# Minibinder mutations against a cystatin domain-containing protein

The target was a cystatin domain-containing protein from Percomorphaceae.

Target sequence: MMGLKTLLLVSLLAVLSDRSVAGSHRGGRLMPGAPFNISRNDRGLQQVVLTTTYSFNNQSNDAFLFRPSAIRRAQRQIVKGIRYIVDLEISRTVCRKRDHDNILSKCDFQPEGRLHQTFQCHFEVWLIPWQQETKILVFLCGP

Starting binder sequence: ELELTLSQAKALVAWVARFGTKPEKKQAARAVKRAYERAKSDKSYRKALEKLLAKLGFSPFSDID

Modelled complex:
């Protein structure tokens, strides 16, 4: 963690989470603020969901692209950065992964039938604005 | 409780101003105001914190809740 100047700014974020003495001594780990529920239409959430969907498709061996079909729950914490906690359904589309001209948001979902597939996913993502980083902390998907 | 430099706080506040909800903006503003009130003798630091409050839609004299 940062040096002595950081302790003055720690008070900034300690106020955001100041309901608990659970924390560390100076220079150690700090207590995060409570998460807020956020709208499924939240602009920042939509960007994070697209990022995690892209990661899913990049790791998938499926012939078709998947995209979000429902956001069941979304929470956000303002901590050392921004932490998202998302429960999400991701469903197979008609767009083939190998096609290079796909615009994922325009890909229709597979109709009910043999090719229809939905995964229940849980993502935790950490945005670090001063490092321009996005880290996927948790990525769990199942049928 | 998190340890942030002023530069990191500026980046976080810029993010909250752009993407944050009203409760998140208020939460951040309360934290900045407390830091402002503790920084009694550091004039340039207080000015930097006033700018952060302004980005969130508050002044040092605002009643945030």
């Amino acid at each position: 963690m940062m040096g002595l100047k950081t302790l003055l700014l720690v008070s900034l974020l300690a106020v955001l989470s100041d309901r608990s003495v659970a924390g560390s001594h100076r220079g150690g780990r700090l207590m995060p603020g409570a998460p807020f529920n956020i709208s499924r239409n939240d602009r920042g959430l939509q960007q994070v969901v697209l990022t995690t969907t892209y990661s899913f498709n990049n790791q998938s061996n499926d012939a078709f692209l998947f995209r979000p079909s429902a956001i069941r729950r979304a929470q956000r914490q303002i901590v050392k950065g921004i932490r998202y906690i998302v429960d999400l359904e991701i469903s197979r589309t008609v767009c083939r992964k190998r096609d290079h001209d796909n615009i994922l948001s325009k890909c229709d979902f597979q109709p009910e039938g043999r090719l229809h597939q939905t995964f229940q996913c849980h993502f935790e993502v950490w945005l670090i604005p001063w490092q321009q980083e996005t880290k996927i902390l948790v990525f769990l998907c199942g049928p | 409780e998190l340890e942030l430099t002023l530069s990191q706080a500026k980046a976080l506040v810029a993010w909250v101003a752009r993407f944050g909800t009203k409760p998140e903006k208020k939460q951040a503003a309360r934290a900045v105001k407390r830091a402002y009130e503790r920084a009694k003798s550091d004039k340039s630091y207080r000015k930097a914190l006033e700018k952060l409050l302004a980005k969130l839609g508050f002044s040092p004299f605002s009643d945030i809740d």

All structures and outcomes here came from computational prediction, not laboratory measurement.

## 1. R34N

Binder R34, in helix 2, lay against target V15. Once R34N was introduced, the predicted interaction remained about as strong. The binder shifted and N34 found no lasting partner, suggesting that the arginine contact was dispensable. The starting design remained the template, the best design so far and the basis for the next candidate.

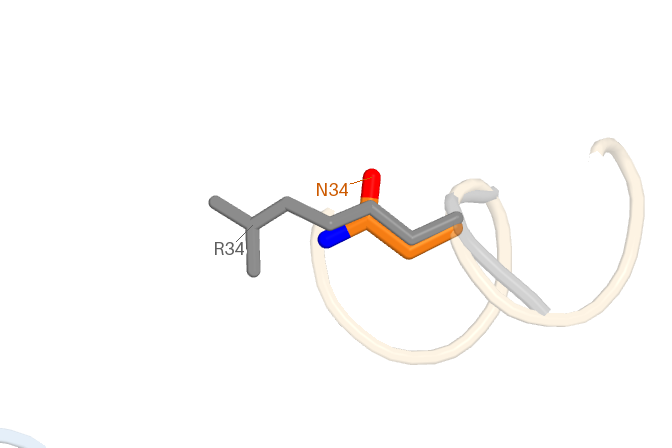
R34N, with the old binder overlaid on the new pose, the old side chain gray and the new one orange; target residues, blue in close-ups, are too distant to appear. In every panel, a dashed line is a polar contact in that particular model; the discussion ignores those that don't recur across predictions.

## 2. T5P

Binder T5, in the opening loop, grazed target T6 and L9. In the T5P variant, predicted binding was about as strong as in the template. P5 made no steady contact, and in the shifted pose binder L2 left target V79 and K80. These loop contacts appeared to matter little, and the template was kept.

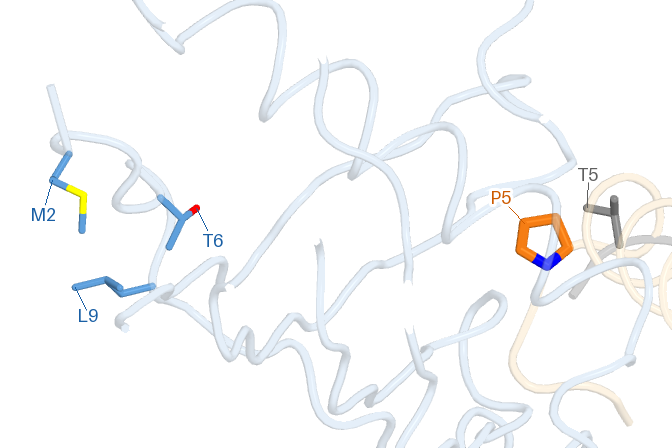
T5P with target M2, T6 and L9.

## 3. F19M

Binder F19, in helix 1, packed against target R43 and G44 and hydrogen-bonded to target R76 through a backbone atom. F19M made the binder stick more tightly in the prediction. M19 kept only the R43 contact, so the contacts alone did not explain the gain. Flexible methionine may have fitted along the arginine better than a rigid ring. This candidate became the template.

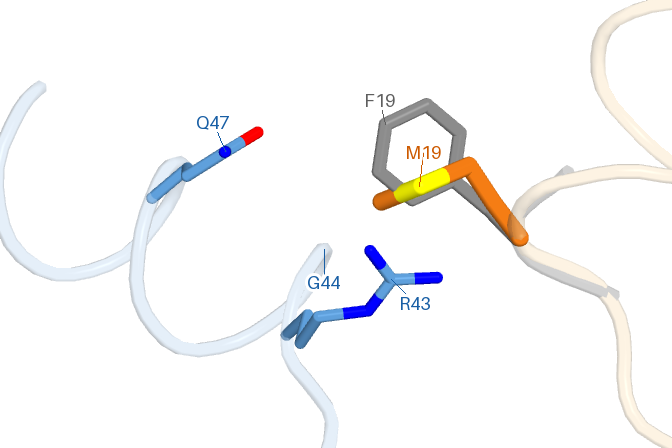
F19M with target R43, G44 and Q47, the old binder overlaid on the new pose.

## 4. Q8F

Binder Q8, in helix 1, rested against target W130. Here Q8F sharply lowered predicted binding, and the binder could not be placed reliably. Although aromatic rings often pair well with tryptophan, this site may have lacked room for one. The mutation was discarded.

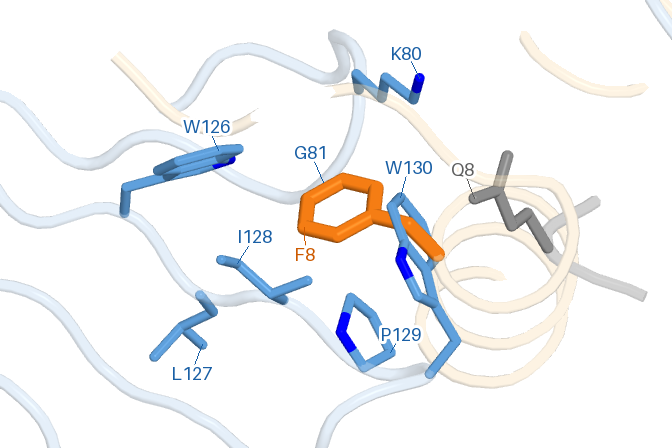
Q8F near target K80, P129 and W130, the variant overlaid on the earlier pose.

## 5. L6I/A31V

Binder L6, in helix 1, brushed target S20 and A22, while A31, in helix 2, had no steady partner. With L6I/A31V in place, the binder was predicted to bind less well. I6 made no lasting contact and V31 only grazed target G28 and M31. The pose moved, separating binder V16 from target I78 and binder Q27 from target F36. Both new residues are β-branched and less suited to helices, but neither could be blamed individually. Neither was kept.

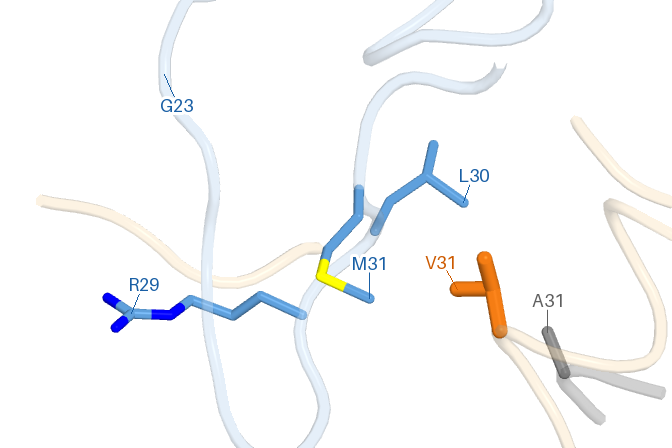
A31V with target G23, R29, L30 and M31.

## 6. Q27K

Binder Q27, in helix 2, packed against target F36. Q27K severely impaired modelled binding. K27 merely skimmed target P32 and G33, and the displaced binder lost the contacts of its V16 with target I78 and its P23 with target F36. A neutral amide probably suited this largely nonpolar patch better than a longer, charged side chain. The template retained Q27.

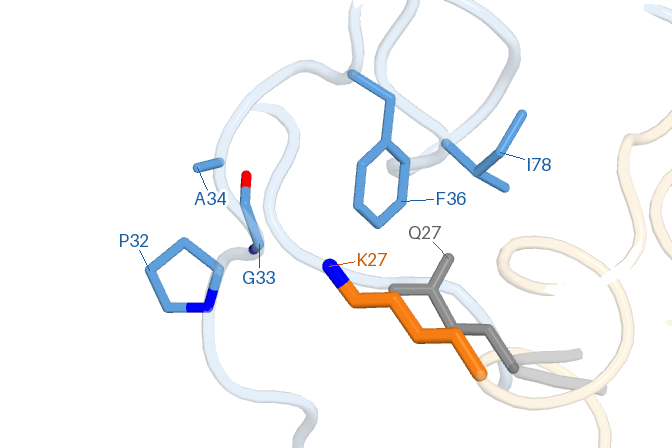
Q27K with target P32, G33, A34, F36 and I78.

## 7. L2F/L12M

Binder L2, in the opening loop, contacted target V79 and K80, and L12, in helix 1, sat on target I78, G81 and I82. After L2F/L12M was introduced, the predicted interaction persisted at about the same strength. In a shifted pose, F2 met target L30 and K80, M12 met target G81, I82, P129 and W130, and binder V16 left target I78. New nonpolar contacts may have offset those lost. The template was unchanged.

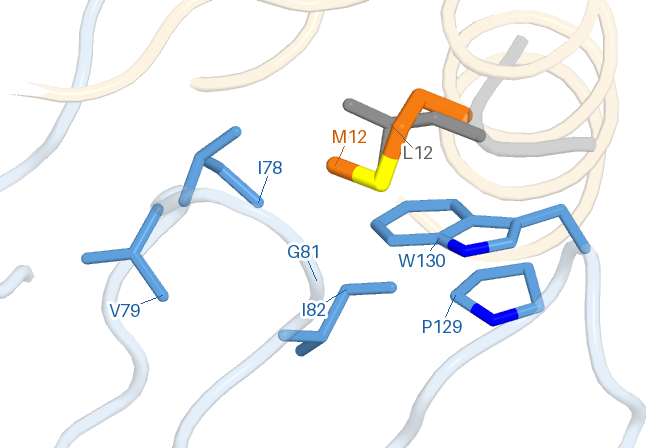
L12M with target I78, G81, I82, P129 and W130.

## 8. E1H/M19Q

Binder E1, at the N-terminus, lay against target M31, and M19 against target R43. In the E1H/M19Q variant, predicted binding was weaker than in the template. H1 had no steady partner, and Q19 only brushed target D42, R43, G44 and R76. The pose changed and binder E3 gained a backbone hydrogen bond with target K80. Losing methionine's nonpolar packing was a plausible cause, although E1H could also have contributed. Both mutations were dropped.

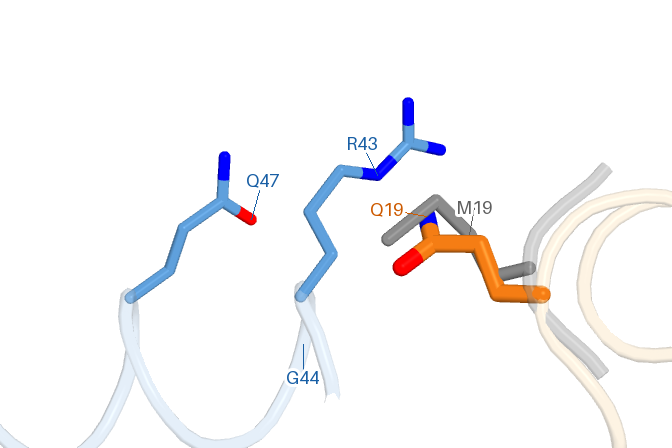
M19Q with target R43, G44 and Q47.

## 9. L2M/E3D

In the binder's opening loop, L2 touched target V79 and K80, while E3 grazed target A14, S24 and K80. L2M/E3D left the binder sticking about as tightly in the prediction. Despite a shift in pose, M2 kept leucine's partners, and D3 contacted target V10 and formed a backbone hydrogen bond with target K80. Both mutations preserved side-chain character, which may explain the tolerance. Neither was carried forward.

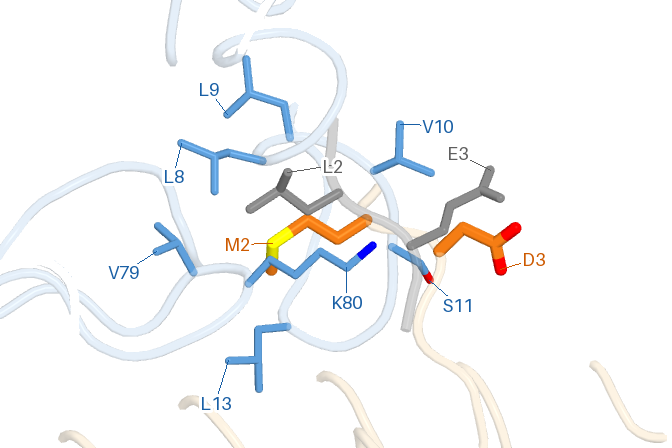
L2M/E3D with target V10, L13, V79 and K80, the old binder overlaid on the new pose.

## 10. L12M

Binder L12, which packed against target I78, G81 and I82, was next mutated alone. Here L12M kept predicted binding steady. The pose adjusted, and M12 again gave up target I78 and reached P129 and W130 while holding G81 and I82. This hydrophobic surface seemed broad enough for either side chain. The template kept leucine.

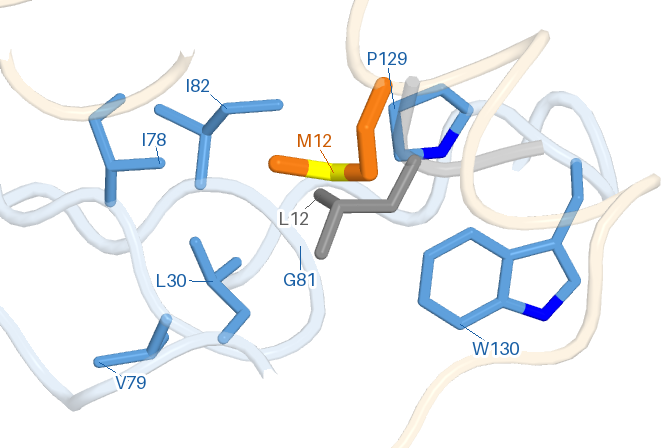
L12M with target L30, I78, G81, I82, P129 and W130.

## 11. L12V

This candidate shortened the same binder leucine, the partner of target I78, G81 and I82. With L12V in place, the binder was expected to bind about equally well. V12 touched only target W130, but in the new pose binder E3 formed a salt bridge with target R29 and binder Y45 met target R26. These gains may have compensated for the smaller side chain. The mutation was not adopted.

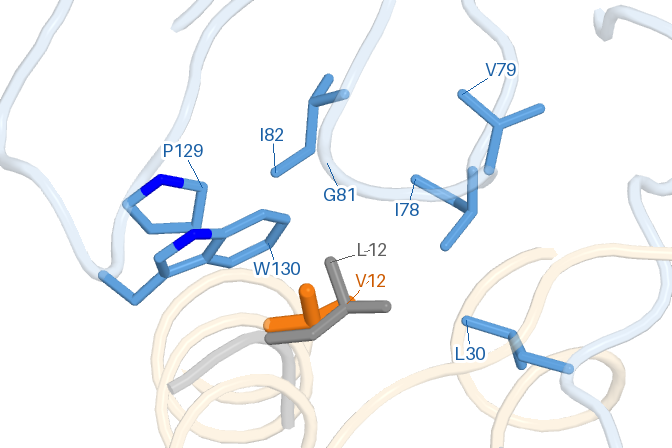
L12V with target I78, G81, I82, P129 and W130.

## 12. L52F

Binder L52, in helix 3, had no steady contact with the target. L52F greatly impaired predicted binding, and no dependable pose emerged. Interface contacts offered no explanation. The leucine may have packed between the binder's own helices, where a bulkier ring could disturb the fold. The template was retained.

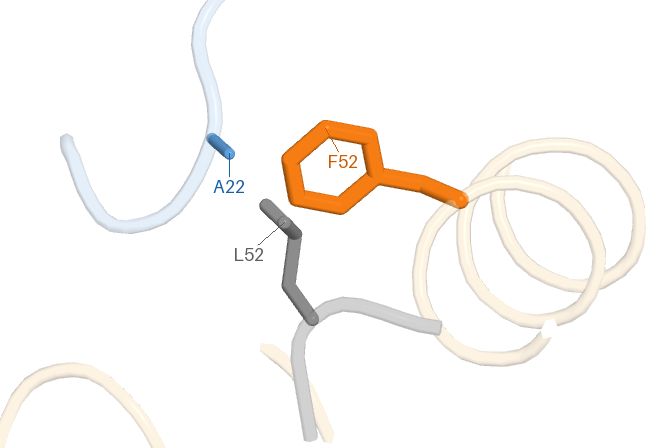
L52F near target A22, the variant overlaid on the earlier pose.

## 13. L6P

Binder L6, near the start of helix 1, lightly touched target S20 and A22. Once L6P was introduced, the predicted interaction weakened greatly. P6 had no lasting partner, and as the pose moved, binder W15 replaced binder A11 against target P129. Proline restricts the backbone and may have altered the start of this helix or removed support that leucine gave the fold. The mutation was rejected.

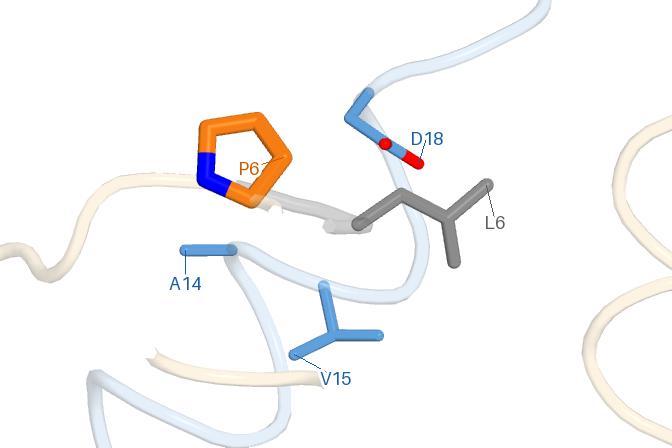
L6P with target A14, V15 and D18, the old binder overlaid on the new pose.

## 14. T5L/L12N

Binder T5 grazed target S20 in the template, and L12 sat on target I78, G81 and I82. In the T5L/L12N variant, predicted binding was far weaker, and the binder's placement was uncertain. Since methionine and valine had been tolerated at position 12, a polar amide on this hydrophobic surface was the likelier cause, though T5L was not tested alone. Neither mutation was kept.

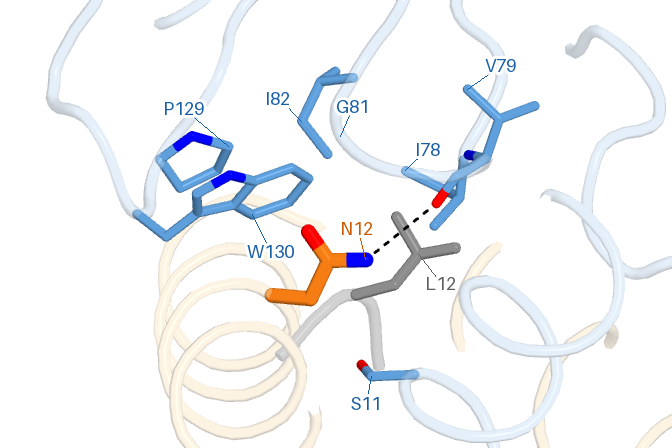
L12N with target I78, V79, G81, I82, P129 and W130.

## 15. L52Q

This candidate returned to binder L52, which lacked a steady target partner. L52Q made the binder stick far less tightly in the prediction. Q52 also stayed out of steady contact, yet the pose moved and binder V16 lost target I78. Together with L52F, this suggested a structural role requiring both leucine's shape and its hydrophobicity. The template kept L52.

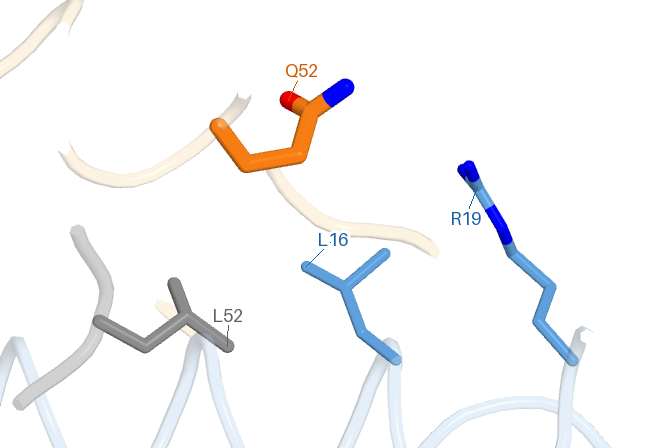
L52Q with target L16 and R19, the old binder overlaid on the new pose.

## 16. E3G/E24Q

Binder E3 brushed target A14, S24 and K80, while E24, in helix 2, packed against target F36 and I78 and formed a salt bridge with target R76. Here E3G/E24Q lowered predicted binding drastically, leaving no trustworthy pose. Glutamine keeps glutamate's shape but not its charge, so loss of the salt bridge was a likely cause. Added loop flexibility from glycine could not be excluded. Both mutations were discarded.

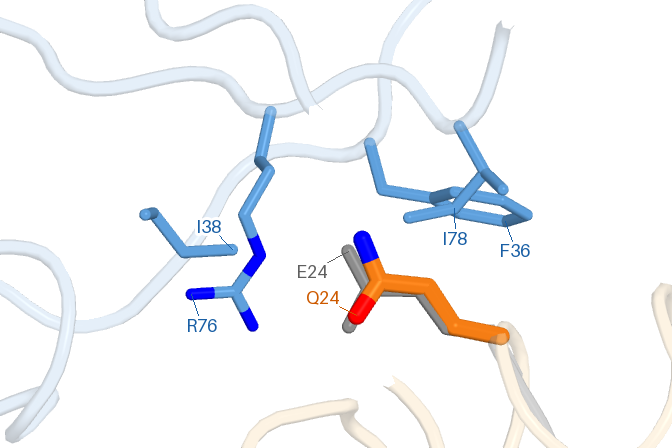
E24Q with target F36, I38, R76 and I78, the variant overlaid on the earlier pose.

## 17. E24R

Binder E24, the partner of target F36, I78 and R76, was then mutated alone. With E24R in place, the binder was predicted to bind far worse and could not be positioned with confidence. Arginine would replace the salt bridge with repulsion from target R76, consistent with a need for negative charge here. The template retained E24.

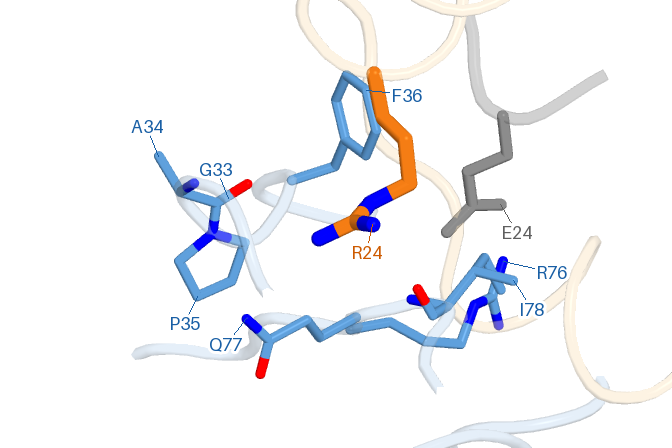
E24R with target F36, R76 and I78, the variant overlaid on the earlier pose.

## 18. A28L/S41D

Neither binder A28, in helix 2, nor S41, in the loop after it, had a steady target contact. A28L/S41D improved predicted binding. The pose shifted and L28 lightly touched target I78, while D41 had no lasting partner. Leucine may have extended the hydrophobic face, and aspartate may have stabilized the start of helix 3. The sparse contacts did not settle this, and neither mutation was tested alone. This candidate became the template.

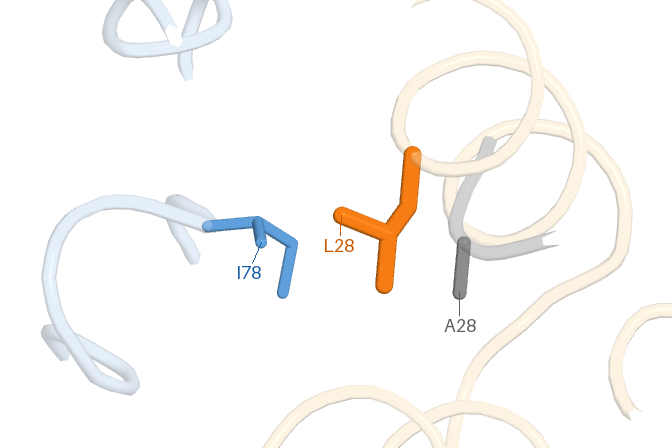
A28L with target I78.

## The final design and what the target favored

The best design overall carried F19M/A28L/S41D. It had a confidently modelled interface and was predicted to bind far better than the starting design.

Final binder sequence: ELELTLSQAKALVAWVARMGTKPEKKQLARAVKRAYERAKDDKSYRKALEKLLAKLGFSPFSDID

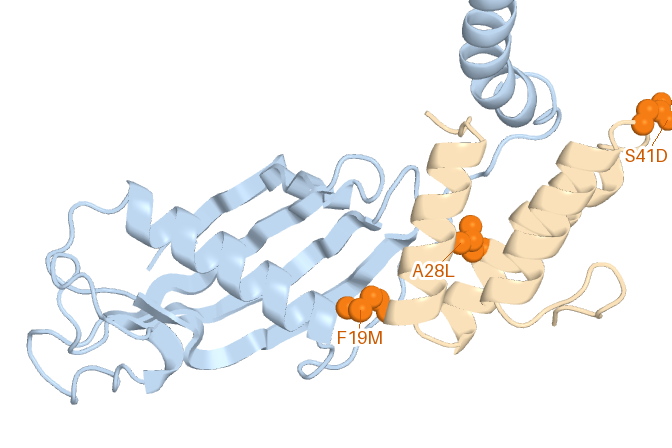
The final complex, with the target pale blue, the binder pale orange and side chains that differ from the start as orange spheres.

The predictions favored a largely nonpolar helix 1 face over target I78, G81, I82, P129 and W130, supplied by binder A11, L12, W15 and V16. Of these, only position 12 was varied, and it accepted leucine, methionine or valine. Glutamine was preferred to phenylalanine at binder position 8, beside target W130, and methionine to phenylalanine at position 19, against target R43.

On helix 2, the predictions favored an acidic residue at position 24 to pair with target R76. They also favored neutral Q27, which in the final model packed against target G33 and F36 and hydrogen-bonded to the backbone of target A34. Binder L28 and D41 were supported only as a pair, and positions 2, 3, 5 and 34 tolerated some substitution.

The predictions argued against positive charge at binder positions 24 and 27, proline at 6 and, less certainly, polar amides at 12 and 19. They also favored preserving binder L52, which appeared to support the interface without forming part of it.